# Minibinder interface review: FAD assembly factor SdhE

The target was the FAD assembly factor SdhE from Hyphomicrobiales.

Target sequence: MNSQDVRLKRAYYRACHRGTKEMDWMLGRFAGAALETMNHDDLTTFEELIALPEPLIDAMLKGAAHADGSMADMIARIRRHHGMDTPTA

Starting binder: SEEEKEAIVREYVKEIESLLKKMVKILEEGGDPEEFKRLFEEVMNLIFKIKKIMDGNLRLLIEKLDEWSEDELAILFNAIDKVEEEERRRRQ

Predicted starting complex, target first:
């Protein structure tokens, strides 16, 4: 297993083991589908996302907290994966 | 109790750490492949025990990942993958 494979697996297992079944599902299912196709910048952004406090991640996924730049793009990507990509009022 | 479960699991995590360090040393020094295999099976058994106690959740193991080397993590992730593959096969 090379360094890139270790980096991907680290991100994957962190995404899958958040502490609630909802967040395990939200981040883990997305990671399983998307991690291996991420470019370097996307993977860096995902690693930053999963390192944030759980309440903030949850708020951003629900549209209750603001995200900017590459983080906003990543949140939108996760929302799209789960069929949540329709804008809400 | 949840506190008792976590104490047991943390001891298993310490055992896993010790085994991973031995396994990396075997690889670095060109040691006995049969000893490596035996240690790998012990790591798998400990992962299985953790999952059984914690209803599949590995959070207490995953929280240690930043403390371990890439070589240790490579072995660990191979072991976790094999445990999860075994669990899927048993459910079939």
């Amino acid at each position: 297993m090379n360094s890139q494979d270790v980096r991907l697996k680290r991100a994957y297992y962190r995404a899958c083991h958040r502490g609630t079944k909802e967040m395990d599902w939200m981040l883990g299912r997305f990671a399983g589908a998307a991690l291996e196709t991420m470019n370097h910048d996307d993977l860096t952004t995902f690693e930053e996302l999963i390192a944030l406090p759980e309440p903030l991640i949850d708020a951003m996924l629900k549209g209750a907290a603001h995200a900017d730049g590459s983080m906003a793009d990543m949140i939108a990507r996760i929302r799209r994966h789960h069929g949540m990509d329709t804008p809400t009022a | 109790s949840e506190e008792e479960k976590e104490a047991i699991v943390r001891e298993y995590v310490k055992e896993i750490e010790s085994l991973l360090k031995k396994m990396v040393k075997i690889l670095e020094e060109g040691g006995d492949p049969e000893e490596f295999k035996r240690l790998f099976e012990e790591v798998m058994n400990l992962i299985f025990k953790i999952k059984k106690i914690m209803d599949g959740n590995l959070r207490l193991l995953i929280e240690k990942l930043d403390e371990w080397s890439e070589d240790e993590l490579a072995i660990l992730f191979n072991a976790i993958d094999k445990v999860e593959e075994e669990e899927r096969r048993r459910r079939q």

All structures and binding outcomes here were predicted by a model, and none was measured in an experiment.

## Helix 4 and the approach to helix 3

Following the binder edits Glu70Ile and Asp81Ser, predicted binding was sharply reduced. Glu70 had hydrogen-bonded to the target's Ser3, while Asp81 had formed a salt bridge with its Lys9 and a hydrogen bond with its Tyr13. The mutant could not be placed reliably, perhaps because helix 4 had lost both acidic anchors.

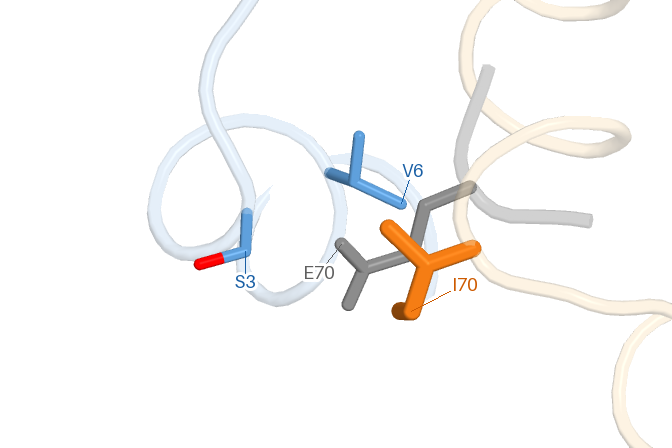
Glu70Ile beside the target's Ser3 and Val6, with the old side chain gray, the new one orange and target residues blue. The close-ups each come from a single predicted structure, whose polar contacts are dashed; the description keeps to bonds found in a majority of the models.

The Asn57His, Leu65Asp and Glu84Gly mutant, also built from the starting design, was predicted to be a far weaker binder. The original residues had only grazed the target, and no dependable complex emerged. Charge at position 65 or a flexible glycine in helix 4 may have unsettled the binder itself.

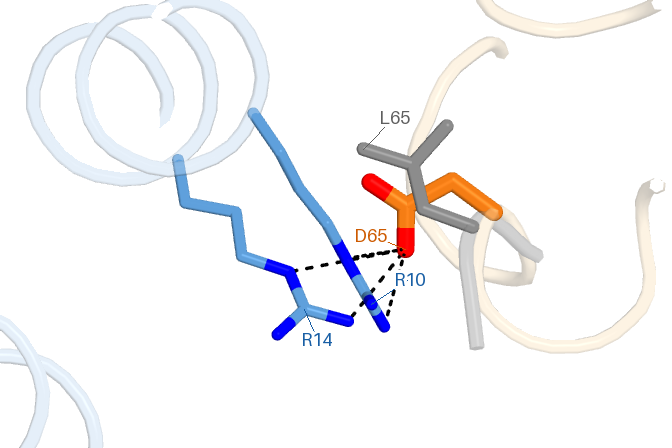
Leu65Asp near the target's Arg10 and Arg14.

Modelled binding with Asp55Glu and Ile80Arg worsened greatly. Asp55 had merely brushed the target's Lys21, but Ile80 had rested against its Tyr13. The mutant's position was uncertain, though a long, charged arginine seemed a poor substitute for that nonpolar contact.

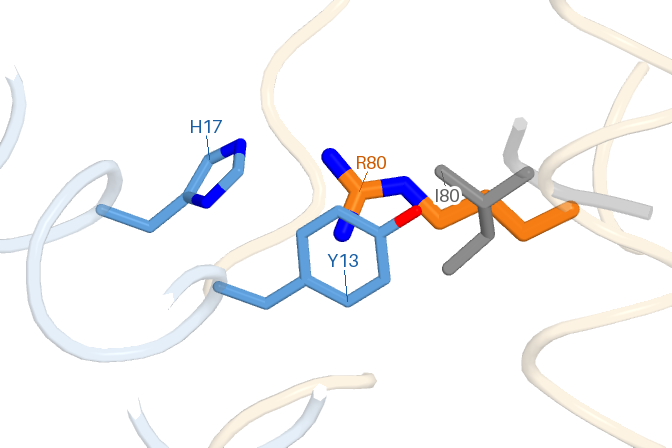
Ile80Arg near the target's Tyr13 and His17.

The binder was altered by Asn57Ile and Asp81Gln, and its predicted grip loosened considerably. Asn57 had lain lightly against the target's His17, Gly19 and Asp24. No trustworthy arrangement was found, but neutral glutamine could not have replaced Asp81's salt bridge to the target's Lys9.

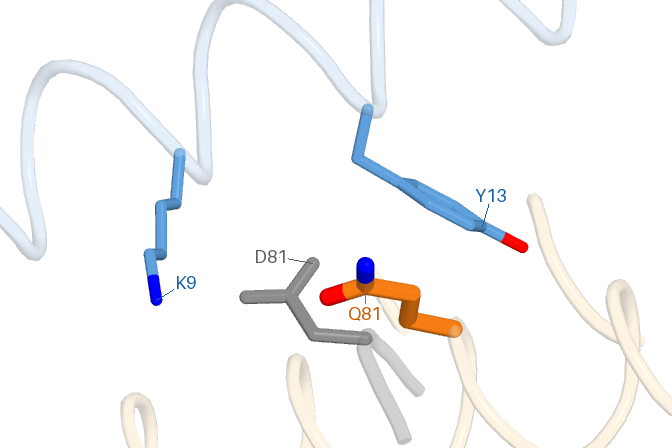
Asp81Gln beside the target's Lys9 and Tyr13.

For Gly56Tyr, Leu58Lys and Glu84Val, the computed result was a large loss relative to the best design so far. Lys58 still lay against the target's His17, but Leu58's backbone hydrogen bond to it was gone, a plausible cost. Tyr56 only skimmed the target's Lys21 and Asp24, and Val84 made no lasting contact.

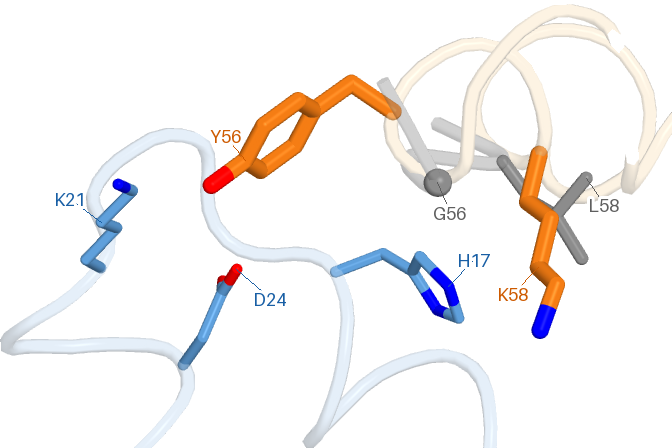
Leu58Lys and Gly56Tyr near the target's His17, Lys21 and Asp24.

## The middle of helix 4

Following Ala74Tyr and Asn78Phe, predicted binding fell steeply. Ala74 had sat against the target's Met1, which Asn78 hardly reached. Two aromatic rings may have crowded this spot, although the complex was too uncertain to show it.

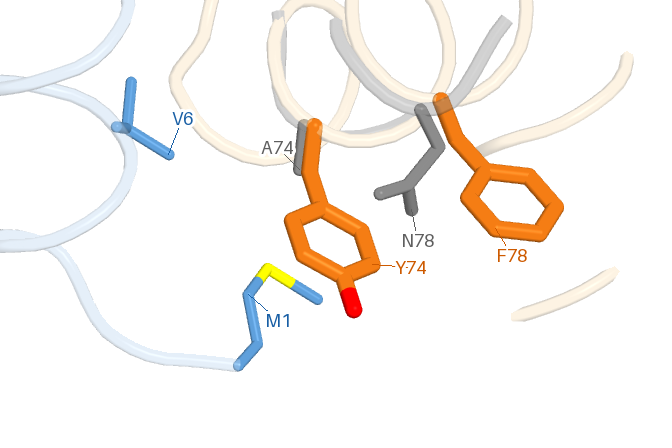
Ala74Tyr and Asn78Phe near the target's Met1 and Val6.

The Leu65Asp and Phe77Met mutant was expected to bind much more weakly than the best design so far. Phe77 had nestled among the target's Met1, Val6, Lys9, Arg10 and Tyr13, and flexible methionine might have filled that space less well. No reliable placement emerged, and Leu65Asp remained an equally possible cause.

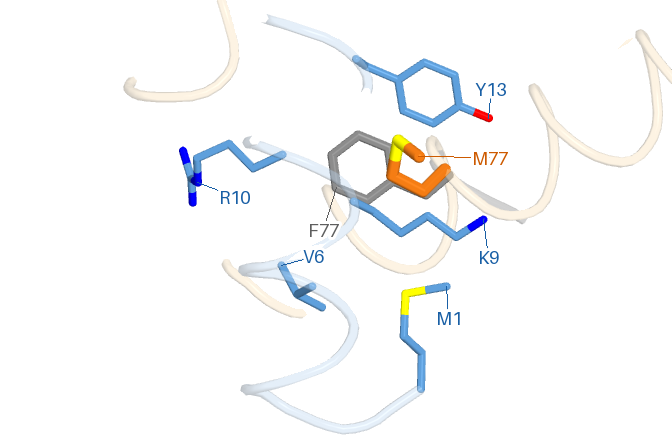
Phe77Met overlaid on the earlier design's pose, among the target's Met1, Val6, Lys9, Arg10 and Tyr13.

Computed binding with Gly56His, Leu65Glu and Phe77Met worsened markedly, again without a credible complex. Gly56 and Leu65 had only grazed the target's His17 and Arg10, respectively. Because an acid at 65 once more accompanied the loss of the Phe77 ring, their effects could not be separated.

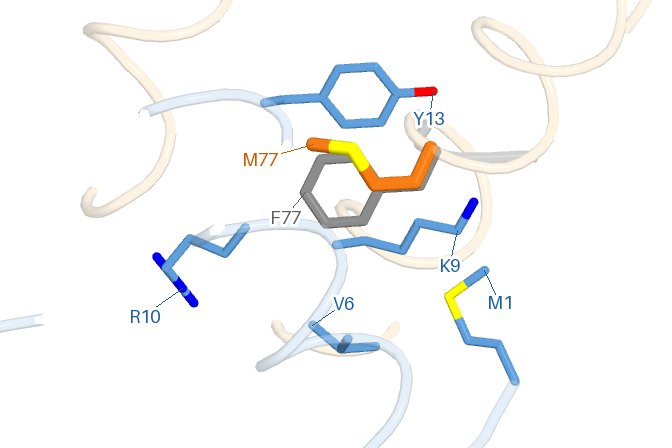
Phe77Met in this mutant, overlaid on the earlier design's pose, with the target's Met1, Val6, Lys9, Arg10 and Tyr13.

With Leu73Gly and Asp81Ser, the binder's modelled grip became far looser. Glycine removed the side chain that had covered the target's Val6, and serine removed the charge facing its Lys9. Either could have explained why the mutant found no convincing position.

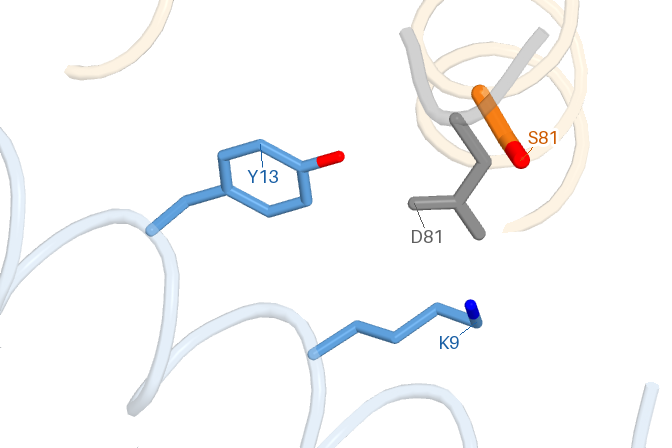
Asp81Ser beside the target's Lys9 and Tyr13.

For Ile80Leu and Asp81Glu, the predicted result was a gain over the best design so far. Leu80 kept the nonpolar contact with the target's Tyr13, and Glu81 kept the salt bridge to its Lys9. Position 81 lost its hydrogen bond to Tyr13, but the binder's unedited Glu84 now hydrogen-bonded to that tyrosine and lay against it. Preserving the chemistry while changing shape and reach apparently improved the fit, and both edits were carried forward.

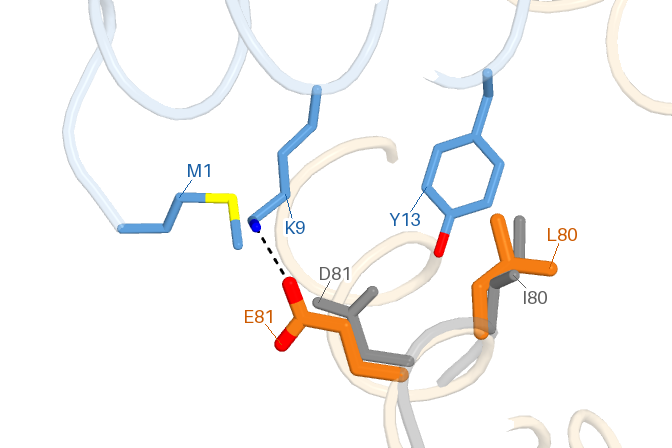
Asp81Glu and Ile80Leu with the target's Met1, Lys9 and Tyr13.

## Helix 3 and its neighbors on helix 4

Following Leu58Thr, Ile62Met and Leu73Met, predicted binding dropped far below that of the best design so far. Leu58 had held the target's His17, Ile62 had spanned its Tyr13, Arg14 and His17, and Leu73 had met its Val6. The mutant could not be positioned with confidence, suggesting that shape mattered at one or more of these sites.

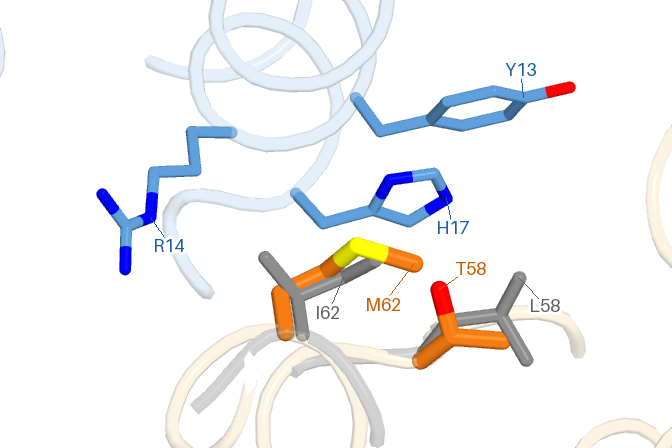
Ile62Met and Leu58Thr near the target's Tyr13, Arg14 and His17.

The Arg59Ser and Phe77Tyr mutant was computed to be a much weaker binder. Arg59 had only brushed the target's His17 and Arg18. Tyrosine's added hydroxyl may not have fitted the niche Phe77 occupied, but there was no dependable structure to confirm this.

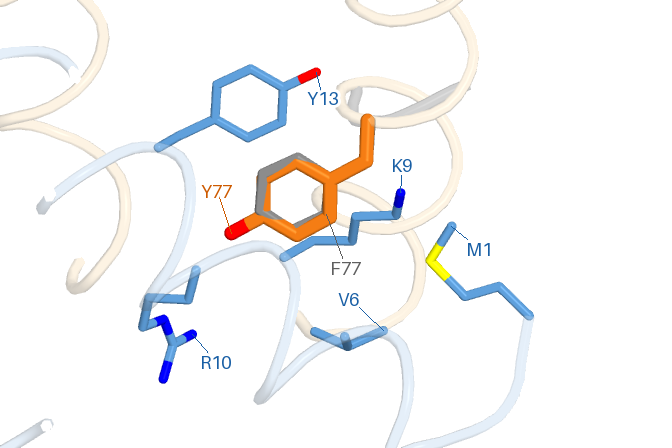
Phe77Tyr among the target's Met1, Val6, Lys9, Arg10 and Tyr13.

Predicted binding with Leu58Ile, Glu70Phe and Glu81Asp worsened severely, leaving the complex unresolved. Phenylalanine could not reproduce Glu70's hydrogen bond to the target's Ser3, and isoleucine changed the branching beside its His17. Asp81 had reached the target's Lys9 in the starting design, so that reversion seemed a less likely main cause.

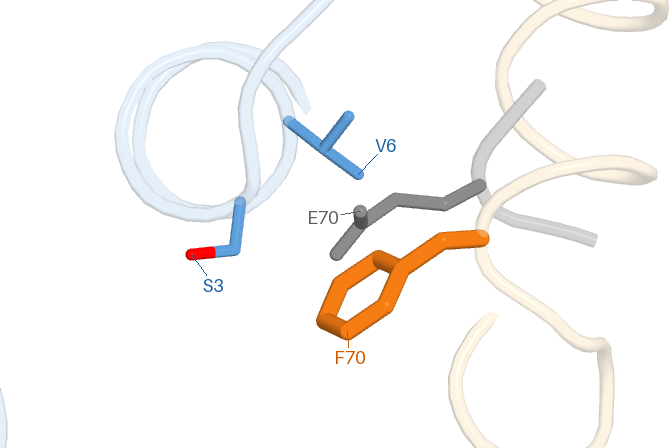
Glu70Phe beside the target's Ser3 and Val6.

The binder was altered by Leu58Tyr, Ile62Leu and Glu84Asp, and its expected grip slackened greatly. Tyr58 lay against the target's Tyr13 and His17 but lacked the backbone hydrogen bond. Leu62 no longer reached the target's Arg14, the shorter Asp84 lost the hydrogen bond to its Tyr13, and Glu70 came away from its Val6. These losses probably added up.

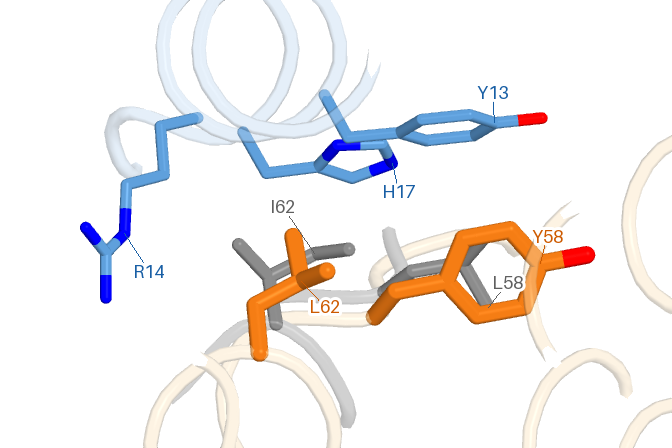
Ile62Leu and Leu58Tyr with the target's Tyr13, Arg14 and His17.

For Glu63Pro, Asp66Tyr and Glu70Asp, the modelled result was stronger binding than the best design so far. Tyr66 traded a salt bridge with the target's Arg14 for packing against both its Arg10 and Arg14, plausibly because an aromatic ring suits arginine's flat, charged head. Asp70 kept the hydrogen bond to the target's Ser3 but no longer packed against it or Val6. Position 63 had no steady contact before or after. All three edits were kept, with no way to apportion credit.

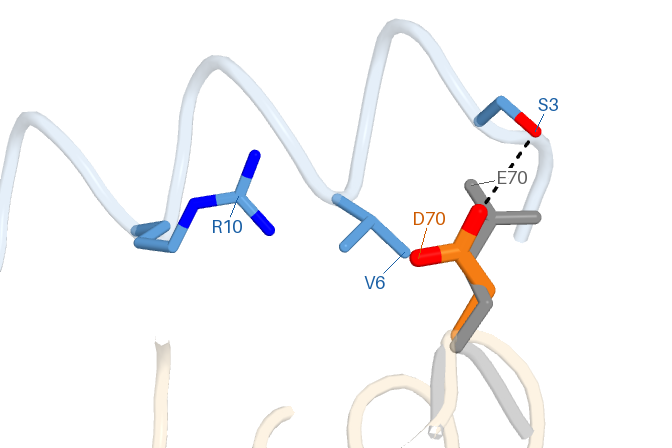
Glu70Asp with the target's Ser3, Val6 and Arg10.

Following Arg59Phe and Ala74Asn, predicted binding was greatly reduced. Asn74 kept contact with the target's Met1 and added a hydrogen bond to its backbone, but Asp70 lost its bond to the target's Ser3. Phe59 only skimmed the target's His17. The larger residue at 74 may have shifted this end of the interface.

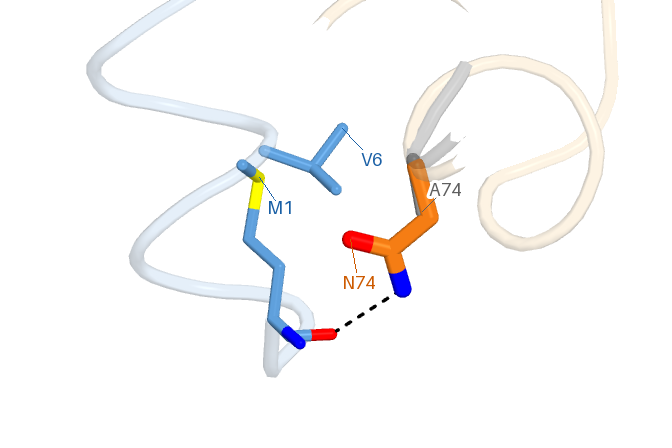
Ala74Asn near the target's Met1 and Val6.

## Helix 1 and the start of helix 4

The Leu27Lys and Asp71Glu mutant was predicted to bind more strongly than the best design so far, and both edits were retained. Neither position touched the target steadily before or after, so the contacts did not explain the gain.

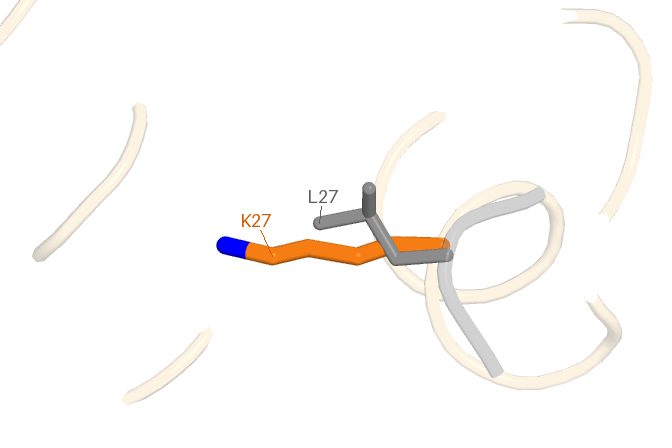
Leu27Lys, with no target residue close enough to be drawn.

## What SdhE wants from a binder

The best design overall carried Leu27Lys, Glu63Pro, Asp66Tyr, Glu70Asp, Asp71Glu, Ile80Leu and Asp81Glu. Its interface was modelled with confidence, and its predicted binding far exceeded that of the starting design.

Final binder: SEEEKEAIVREYVKEIESLLKKMVKIKEEGGDPEEFKRLFEEVMNLIFKIKKIMDGNLRLLIPKLYEWSDEELAILFNALEKVEEEERRRRQ

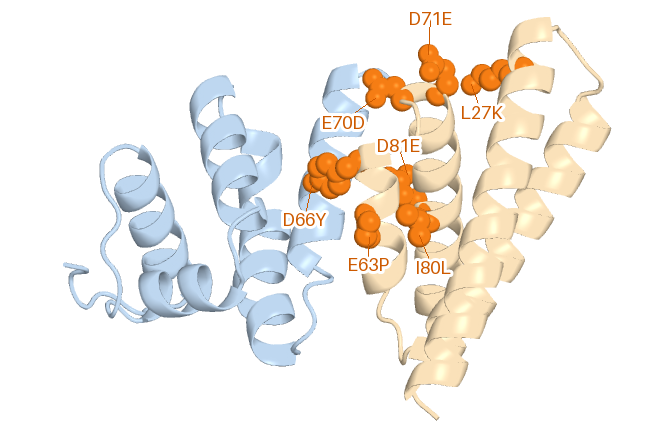
The final complex, with the target pale blue, the binder pale orange and side chains that differ from the start as orange spheres.

Every mutant combined edits, so preferences at single positions remained inferences. The predictions favored a nonpolar core on helices 3 and 4. Phe77 sat at its center, with Leu73 on the target's Val6, a small Ala74 against its Met1 and Leu80 on its Tyr13. Leu58 and Ile62 covered the target's His17, with Leu58 adding a backbone hydrogen bond. Leu65 lay against the target's Arg10, and the aromatic Tyr66 against its Arg10 and Arg14.

Around that core, the predictions favored polar partners: Asp70 for the target's Ser3, an acid at 81 for its Lys9, the long Glu84 for its Tyr13 and Asn57 for its Asp24.

They disfavored mutants that replaced Phe77, Leu58, Ile62 or Leu73, even conservatively, or that enlarged Ala74. The same held for those with charge at 65 or 80, a hydrophobic residue at 70, a neutral one at 81 or a shorter one at 84.